Designing a minibinder for a bacterial AMMECR1 domain-containing protein

The binder covers a surface of this AMMECR1 domain-containing protein made up of several strands, parts of two helices and the neighbouring loops. All structures and outcomes here are computed predictions, with no experimental check.

Target sequence: MDIYIKLAKETIKNYLLTKKTLNVPKDLPEELLAKRAGVFICFKNKGELRGCIGTFLPVYANIAEEIINNTIAAATQDHRFIPVSAVELDQLKITIDILSESVRIEDEEINQLDPKIYGIVVKSEDGYKTGLLLPDLEGVDTVEEQVSIACQKAGIDHYVENFFVYKFTVTRHEEK

Starting binder, 69 residues: MNLSDEELSERIREWIEELMERKGLDLSEEEIEEVIERIKSDPELLNGFFTGDLVIFKPPSGIHFKWRQ

Backbone model:
């Protein structure tokens, strides 16, 4: 089992049993204990979205803490769903996206992006409206769709407002 | 949107109270006031509140904001 997935599974199991946040295990790889990144945690139950919460930029001291805290948030604080219960635990499938730093891109490059490889961040010119879309999402087959949805999430009217586009990649850890 | 400062604070409070009731979010009165002030003073948080993408989470270390995909 992937150690990222193992950490997330241990976290939610511990939280559902004790209502406490798992302490960071001391024996994790250096990448998890020493590096920082934005992380998204997504749950599916029987192929259906069950929660997907994360951070664009790291909020915690390291990736392990980001995974632990975002796992609990995705399980309990996604407004679309009731909190995850212990009876669901064996049916949940977990995806963890570790985000790269984003890089601003220009119109020429935007039109050539592969939305299966790259996620995007859109940001209004004044910097107040921000929207993110992860790469390789079902039903998002073109960069035009990707930009349109990201702008919608940001509250940007992309027909009339100026905005910037940033690209990023993810290291995706999936439960099989 | 032409909300007065008090109307905005009340809408954010109502949203927080709904989260406390339905999601098990447990904030003291001081923490509710902190969240309202942080949202009102940070344009990206305020935008996320209006778009529905903003998420509140309270681990032992304090109140953190996160984003719905």
């Amino acid at each position: 089992m992937d150690i990222y997935i193992k950490l997330a599974k241990e976290t939610i199991k511990n939280y559902l049993l004790t209502k406490k946040t798992l302490n960071v295990p001391k024996d994790l790889p250096e990448e998890l204990l020493a590096k920082r990144a934005g992380v998204f945690i997504c749950f599916k139950n029987k192929g259906e979205l069950r929660g997907c919460i994360g951070t664009f930029l790291p909020v915690y001291a390291n990736i392990a803490e980001e995974i632990i805290n975002n796992t609990i948030a995705a399980a309990t604080q996604d407004h679309r769903f009731i909190p995850v219960s212990a009876v669901e635990l064996d049916q949940l499938k977990i995806t963890i996206d570790i985000l790269s730093e984003s890089v601003r891109i220009e119109d020429e490059e935007i039109n050539q992006l592969d939305p299966k490889i790259y996620g995007i961040v859109v940001k209004s010119e004044d910097g107040y409206k921000t929207g993110l879309l992860l790469p390789d999402l079902e039903g998002v087959d073109t960069v035009e769709e990707q930009v349109s949805i990201a702008c919608q999430k940001a509250g940007i009217d992309h027909y009339v407002e100026n905005f910037f586009v940033y690209k990023f990649t993810v290291t995706r850890h999936e439960e099989k | 949107m032409n909300l007065s400062d008090e109307e905005l604070s009340e809408r954010i409070r109502e949203w927080i109270e709904e989260l406390m009731e339905r999601k098990g979010l447990d904030l003291s009165e001081e923490e509710i006031e902190e969240v309202i002030e942080r949202i009102k003073s940070d344009p990206e948080l305020l935008n996320g509140f209006f778009t529905g993408d903003l998420v509140i989470f309270k681990p032992p270390s304090g109140i953190h904001f996160k984003w719905r995909q």

Mutations are always in the binder. Each variant is compared with the parent sequence, the best design so far, which stays the same unless a replacement is stated.

1. Does F65H, at a second-strand residue that only grazes target T55, compromise predicted recognition? Yes, severely. Histidine grazes target T55 and V59, so the contacts do not explain the loss. The phenylalanine may support the binder's own fold.

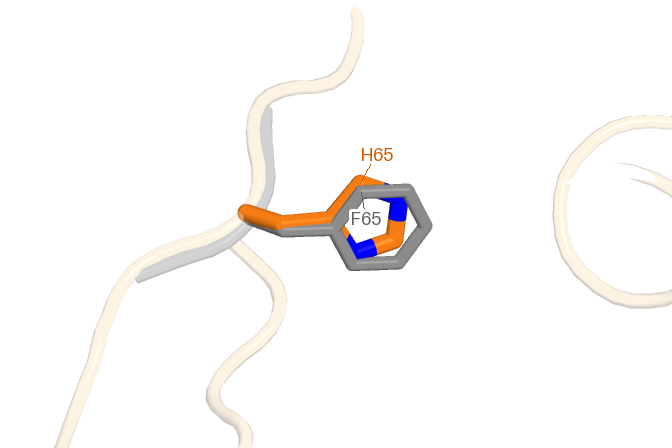
F65H, with no target residue near enough to draw; close-ups show the old side chain in gray, the new in orange and target residues in blue. Only one of the repeated predictions is pictured each time, with dashes for its possible hydrogen bonds; some don't hold up in repeat predictions, and the text doesn't count them.

2. Is S61L, at a loop serine with no lasting target contact, favourable for predicted binding? No, it is strongly unfavourable. The variant has no reliable placement on the target. Perhaps the turn between the binder's strands needs a small or polar residue here.

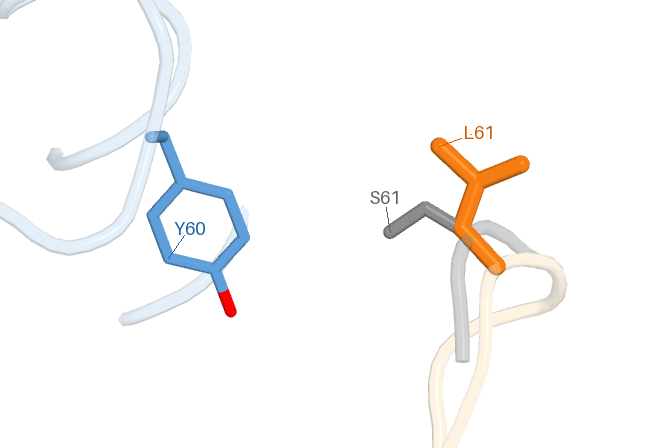
S61L beside target Y60.

3. Binder D53, in a loop, forms a salt bridge with target K153, and F57, in the first strand, rests on target N69, I72 and A73. Do D53Q and F57H together help, hurt or leave predicted binding alone? They help, and both enter the parent sequence. Q53 hydrogen-bonds to the backbone of target T130 and K153, while H57 keeps the same three partners. Binder R68 loses a hydrogen bond to target K153 but also escapes its like charge. This variant cannot apportion credit between the mutations.

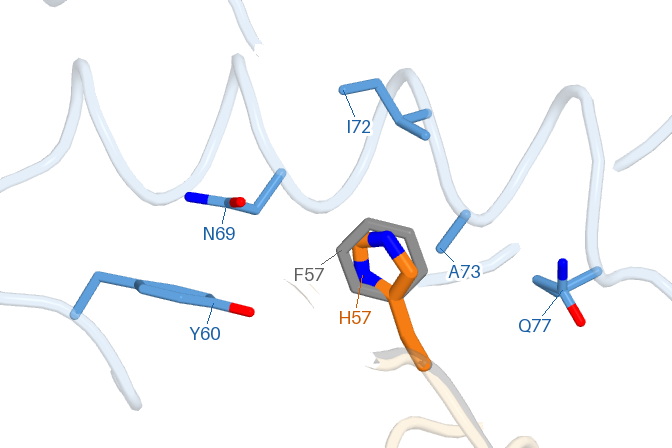
F57H with target Y60, N69, I72, A73 and Q77.

4. Is the Q53A variant, altering the loop residue that bonds to the backbone of target T130 and K153, a poorer predicted binder than the parent sequence? No, it is about equivalent. Alanine makes no lasting target contact, so the glutamine's hydrogen bonds appear dispensable.

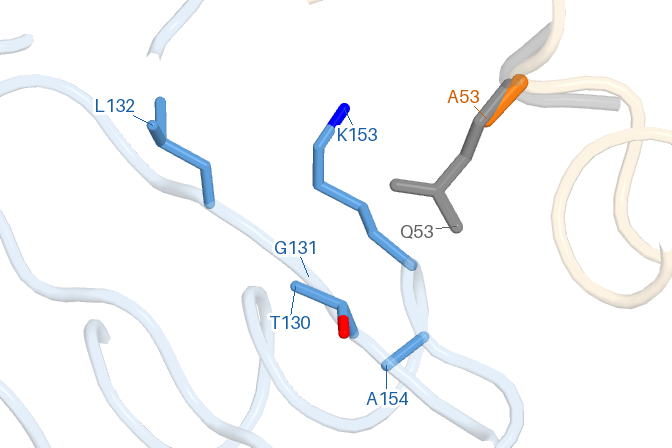
Q53A with target T130, G131, L132, K153 and A154.

5. Does H57M, where the histidine lies against target N69, I72 and A73, cost anything in predicted binding? Yes, a great deal. Methionine keeps I72 and A73 but misses N69, and binder K66 loses a hydrogen bond to that residue's backbone. A flat ring probably fits this helix face better than a flexible chain.

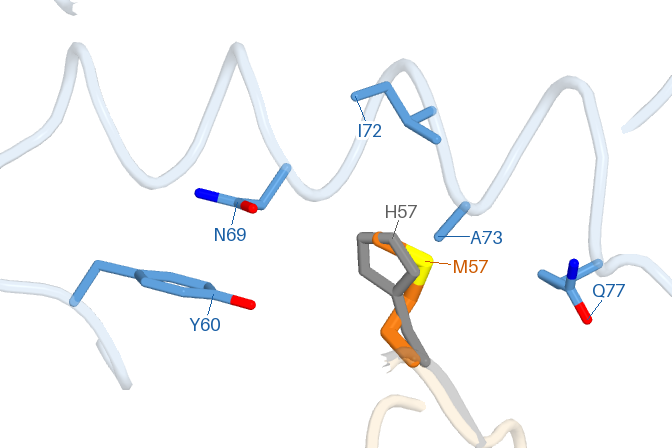
H57M with target Y60, N69, I72, A73 and Q77.

6. Binder E44, in the third helix, forms a salt bridge with target K123 and a hydrogen bond with T130. The terminal Q69 nestles against target F40, C52 and L134 and pairs backbones with C52. Do E44R and Q69Y together compromise predicted recognition? Yes, badly, and no dependable binding position emerges. Arginine could repel K123, or tyrosine could crowd the terminal site; neither is tested alone.

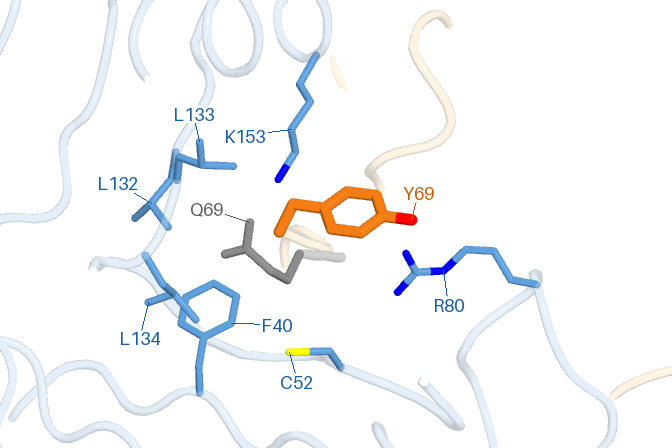
Q69Y, laid onto the earlier design's pose, with target F40, C52, R80, L132, L133, L134 and K153.

7. Is H64V, at a second-strand residue that touches target V59 and Y60 and hydrogen-bonds to Y60, favourable for predicted binding? It is neither favourable nor harmful. Valine keeps both partners without the hydrogen bond, suggesting that nonpolar contact suffices.

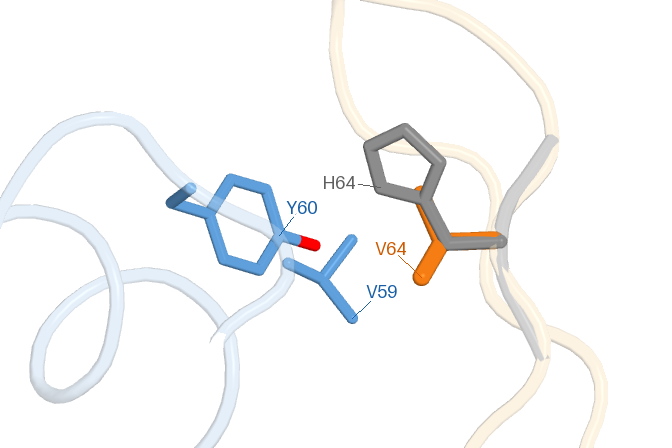
H64V with target V59 and Y60.

8. Does E44D, at the acid that engages target K123 and T130, help, hurt or make no difference to predicted binding? It is neutral. Aspartate preserves both the salt bridge and the hydrogen bond, so the shorter acid apparently reaches far enough.

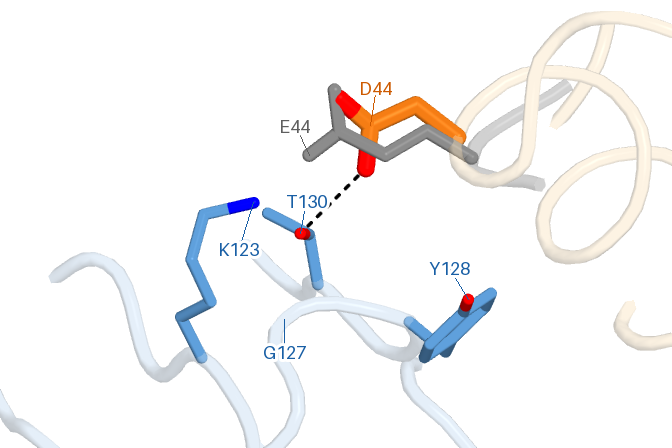
E44D with target K123, G127, Y128 and T130.

9. Is the P43A variant, changing a third-helix proline that leans on target Y128, a poorer predicted binder? No, the two are comparable. Alanine also leans on Y128, so a small nonpolar surface seems to be enough.

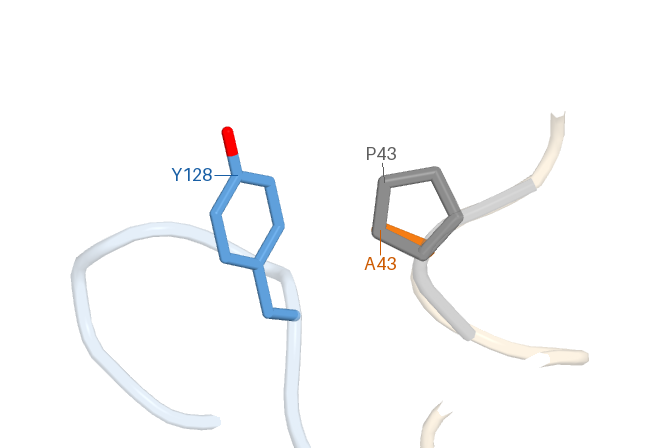
P43A beside target Y128.

10. Binder K66, in the second strand, lies against target I53, T55, Y60 and N70, and hydrogen-bonds to Y60, N70 and the backbone of N69. Does K66L cost anything in predicted binding? No, it brings a gain and joins the parent sequence. Leucine contacts target I53 and N70 without those hydrogen bonds, and a few nearby contacts also disappear. A nonpolar side chain probably suits the spot beside I53 better than a charge that must shed water to fit.

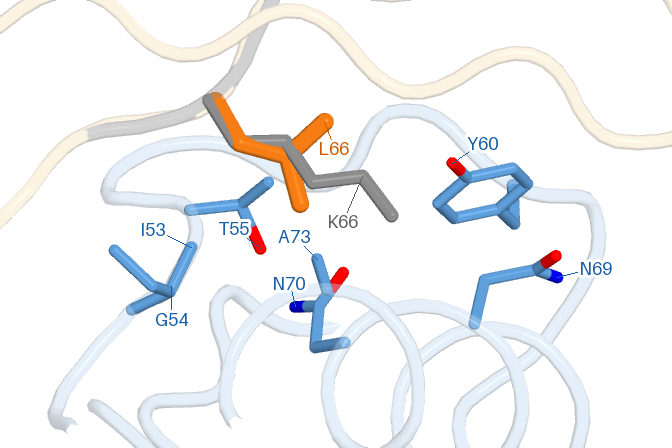
K66L with target I53, G54, T55, Y60, N69, N70 and A73.

11. Binder K23, in the first helix, hydrogen-bonds to the backbone of target D78 and F81, touches P83, and bonds through its own backbone to Q77. Does K23N compromise predicted recognition? No, recognition improves, and the parent sequence takes on N23. Asparagine bonds to the backbone of target T76 and F81, keeps the Q77 bond and also rests against that residue. Binder R22 gains a bond to the backbone of target H79. The shorter amide may let the helix settle more snugly against this loop.

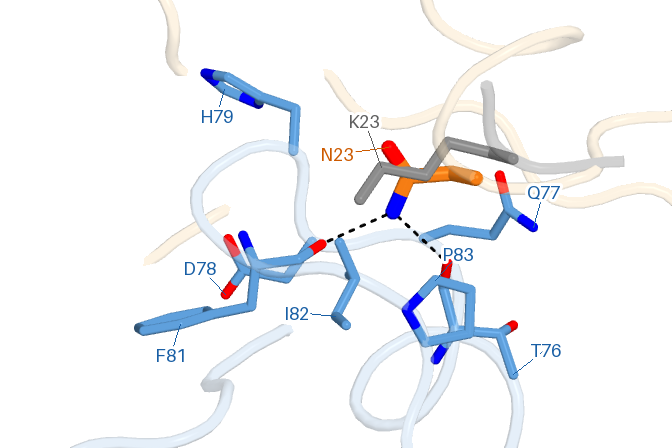
K23N with target T76, Q77, D78, H79, F81, I82 and P83.

12. Binder R22 hydrogen-bonds to the backbone of target H79, while F65 just brushes target V59. Are R22M and F65K together favourable for predicted binding? No, they are very unfavourable. M22 only skims target P83, K65 skims Y128 and T130, and binder N23 loses its hold on target Q77. Either mutation could be responsible, though the result with F65H makes the loss of phenylalanine a suspect.

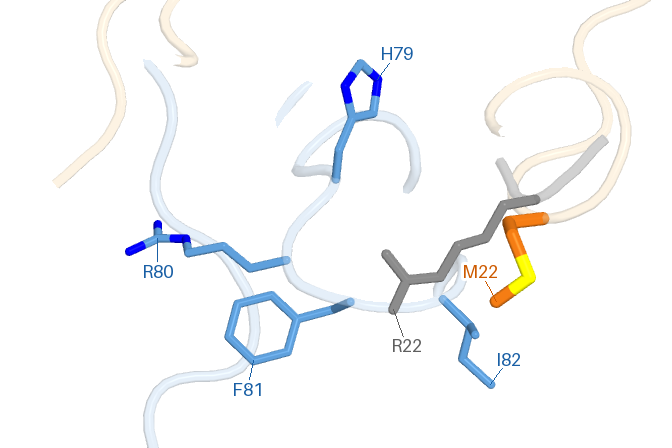
R22M with target H79, R80, F81 and I82.

13. Does H57F, returning to the starting residue where histidine meets target N69, I72 and A73, help, hurt or leave predicted binding unchanged? It is neutral. Phenylalanine covers the same three residues, consistent with either ring fitting. This hints that the gain in variant 3 came from replacing D53, although the parent sequence has since changed.

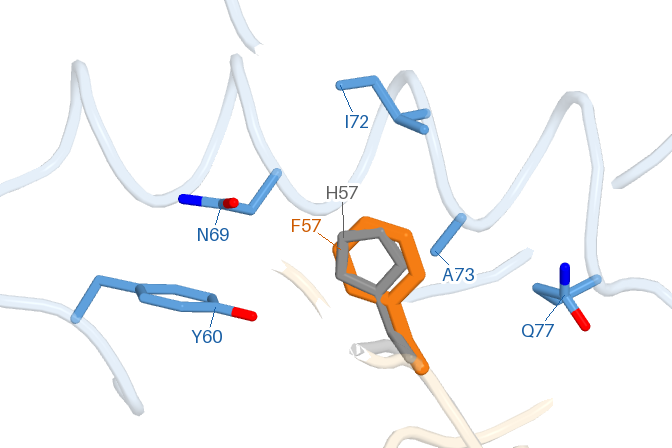
H57F with target Y60, N69, I72, A73 and Q77.

14. With L66 and N23 now in place, binder E44 still pairs with target K123 and both touches and hydrogen-bonds to T130. Is the E44D variant a poorer predicted binder in this setting? No, it is again about equivalent. Aspartate gives up the packing against T130 but keeps both polar links, which likely matter more than side-chain length.

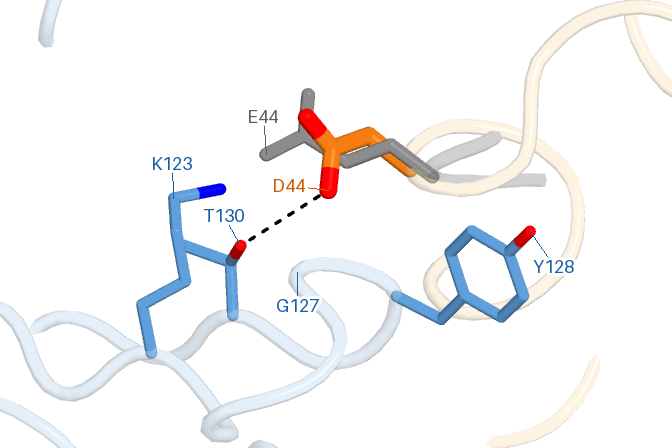
E44D with target K123, G127, Y128 and T130.

15. Does L19S, at a first-helix leucine in only faint contact with target H79, cost anything in predicted binding? No, it holds about level. Serine hydrogen-bonds to H79 and binder W15 comes to rest on it too, while binder L66 loses contact with target T55. These changes may be minor or may cancel out.

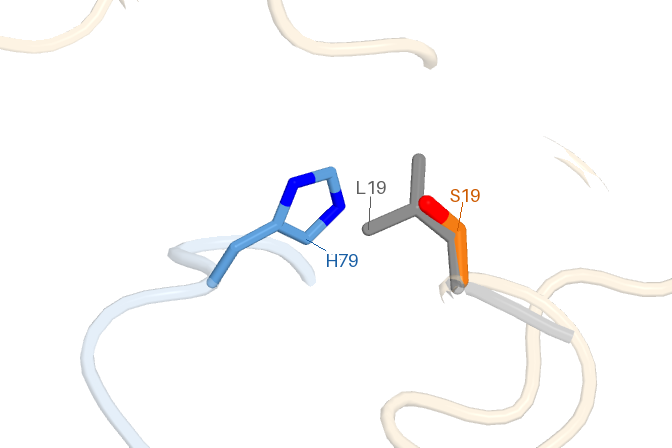
L19S beside target H79.

The best design overall is variant 11, carrying K23N, D53Q, F57H and K66L. It is predicted to bind far better than the start, and its interface is modelled with confidence.

Final binder: MNLSDEELSERIREWIEELMERNGLDLSEEEIEEVIERIKSDPELLNGFFTGQLVIHKPPSGIHFLWRQ

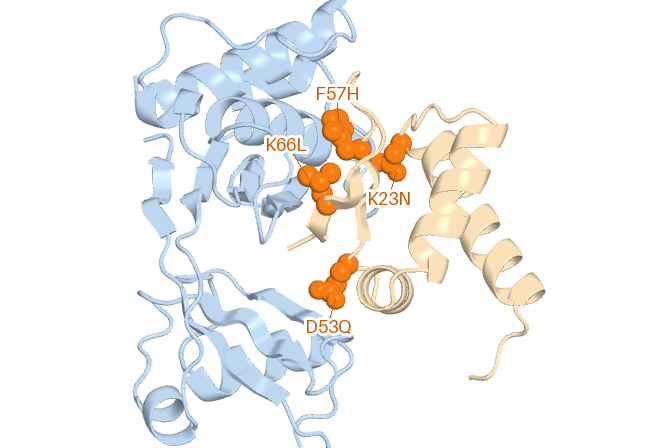
The final complex, with the target in pale blue, the binder in pale orange and side chains that differ from the start as orange spheres.

The predictions favor an interface built around the binder's strands and tail. W67 and Q69 pair backbones with target G54 and C52, while V55, L66 and R68 gather around target I53. Position 66 does better with leucine than lysine. Position 57 wants a ring, histidine or phenylalanine, against target N69, I72 and A73.

On the flanks, the predictions favor asparagine at binder position 23 for the backbone of target T76 and F81, and accept either acid at 44 opposite target K123. Position 53 does equally well with neutral glutamine or alanine, and alanine at 43, valine at 64 and serine at 19 are tolerated.

They argue against methionine at 57, leucine at 61, histidine at 65, and the pairs E44R with Q69Y and R22M with F65K. Binder S61 and F65 look worth keeping even though they hardly meet the target.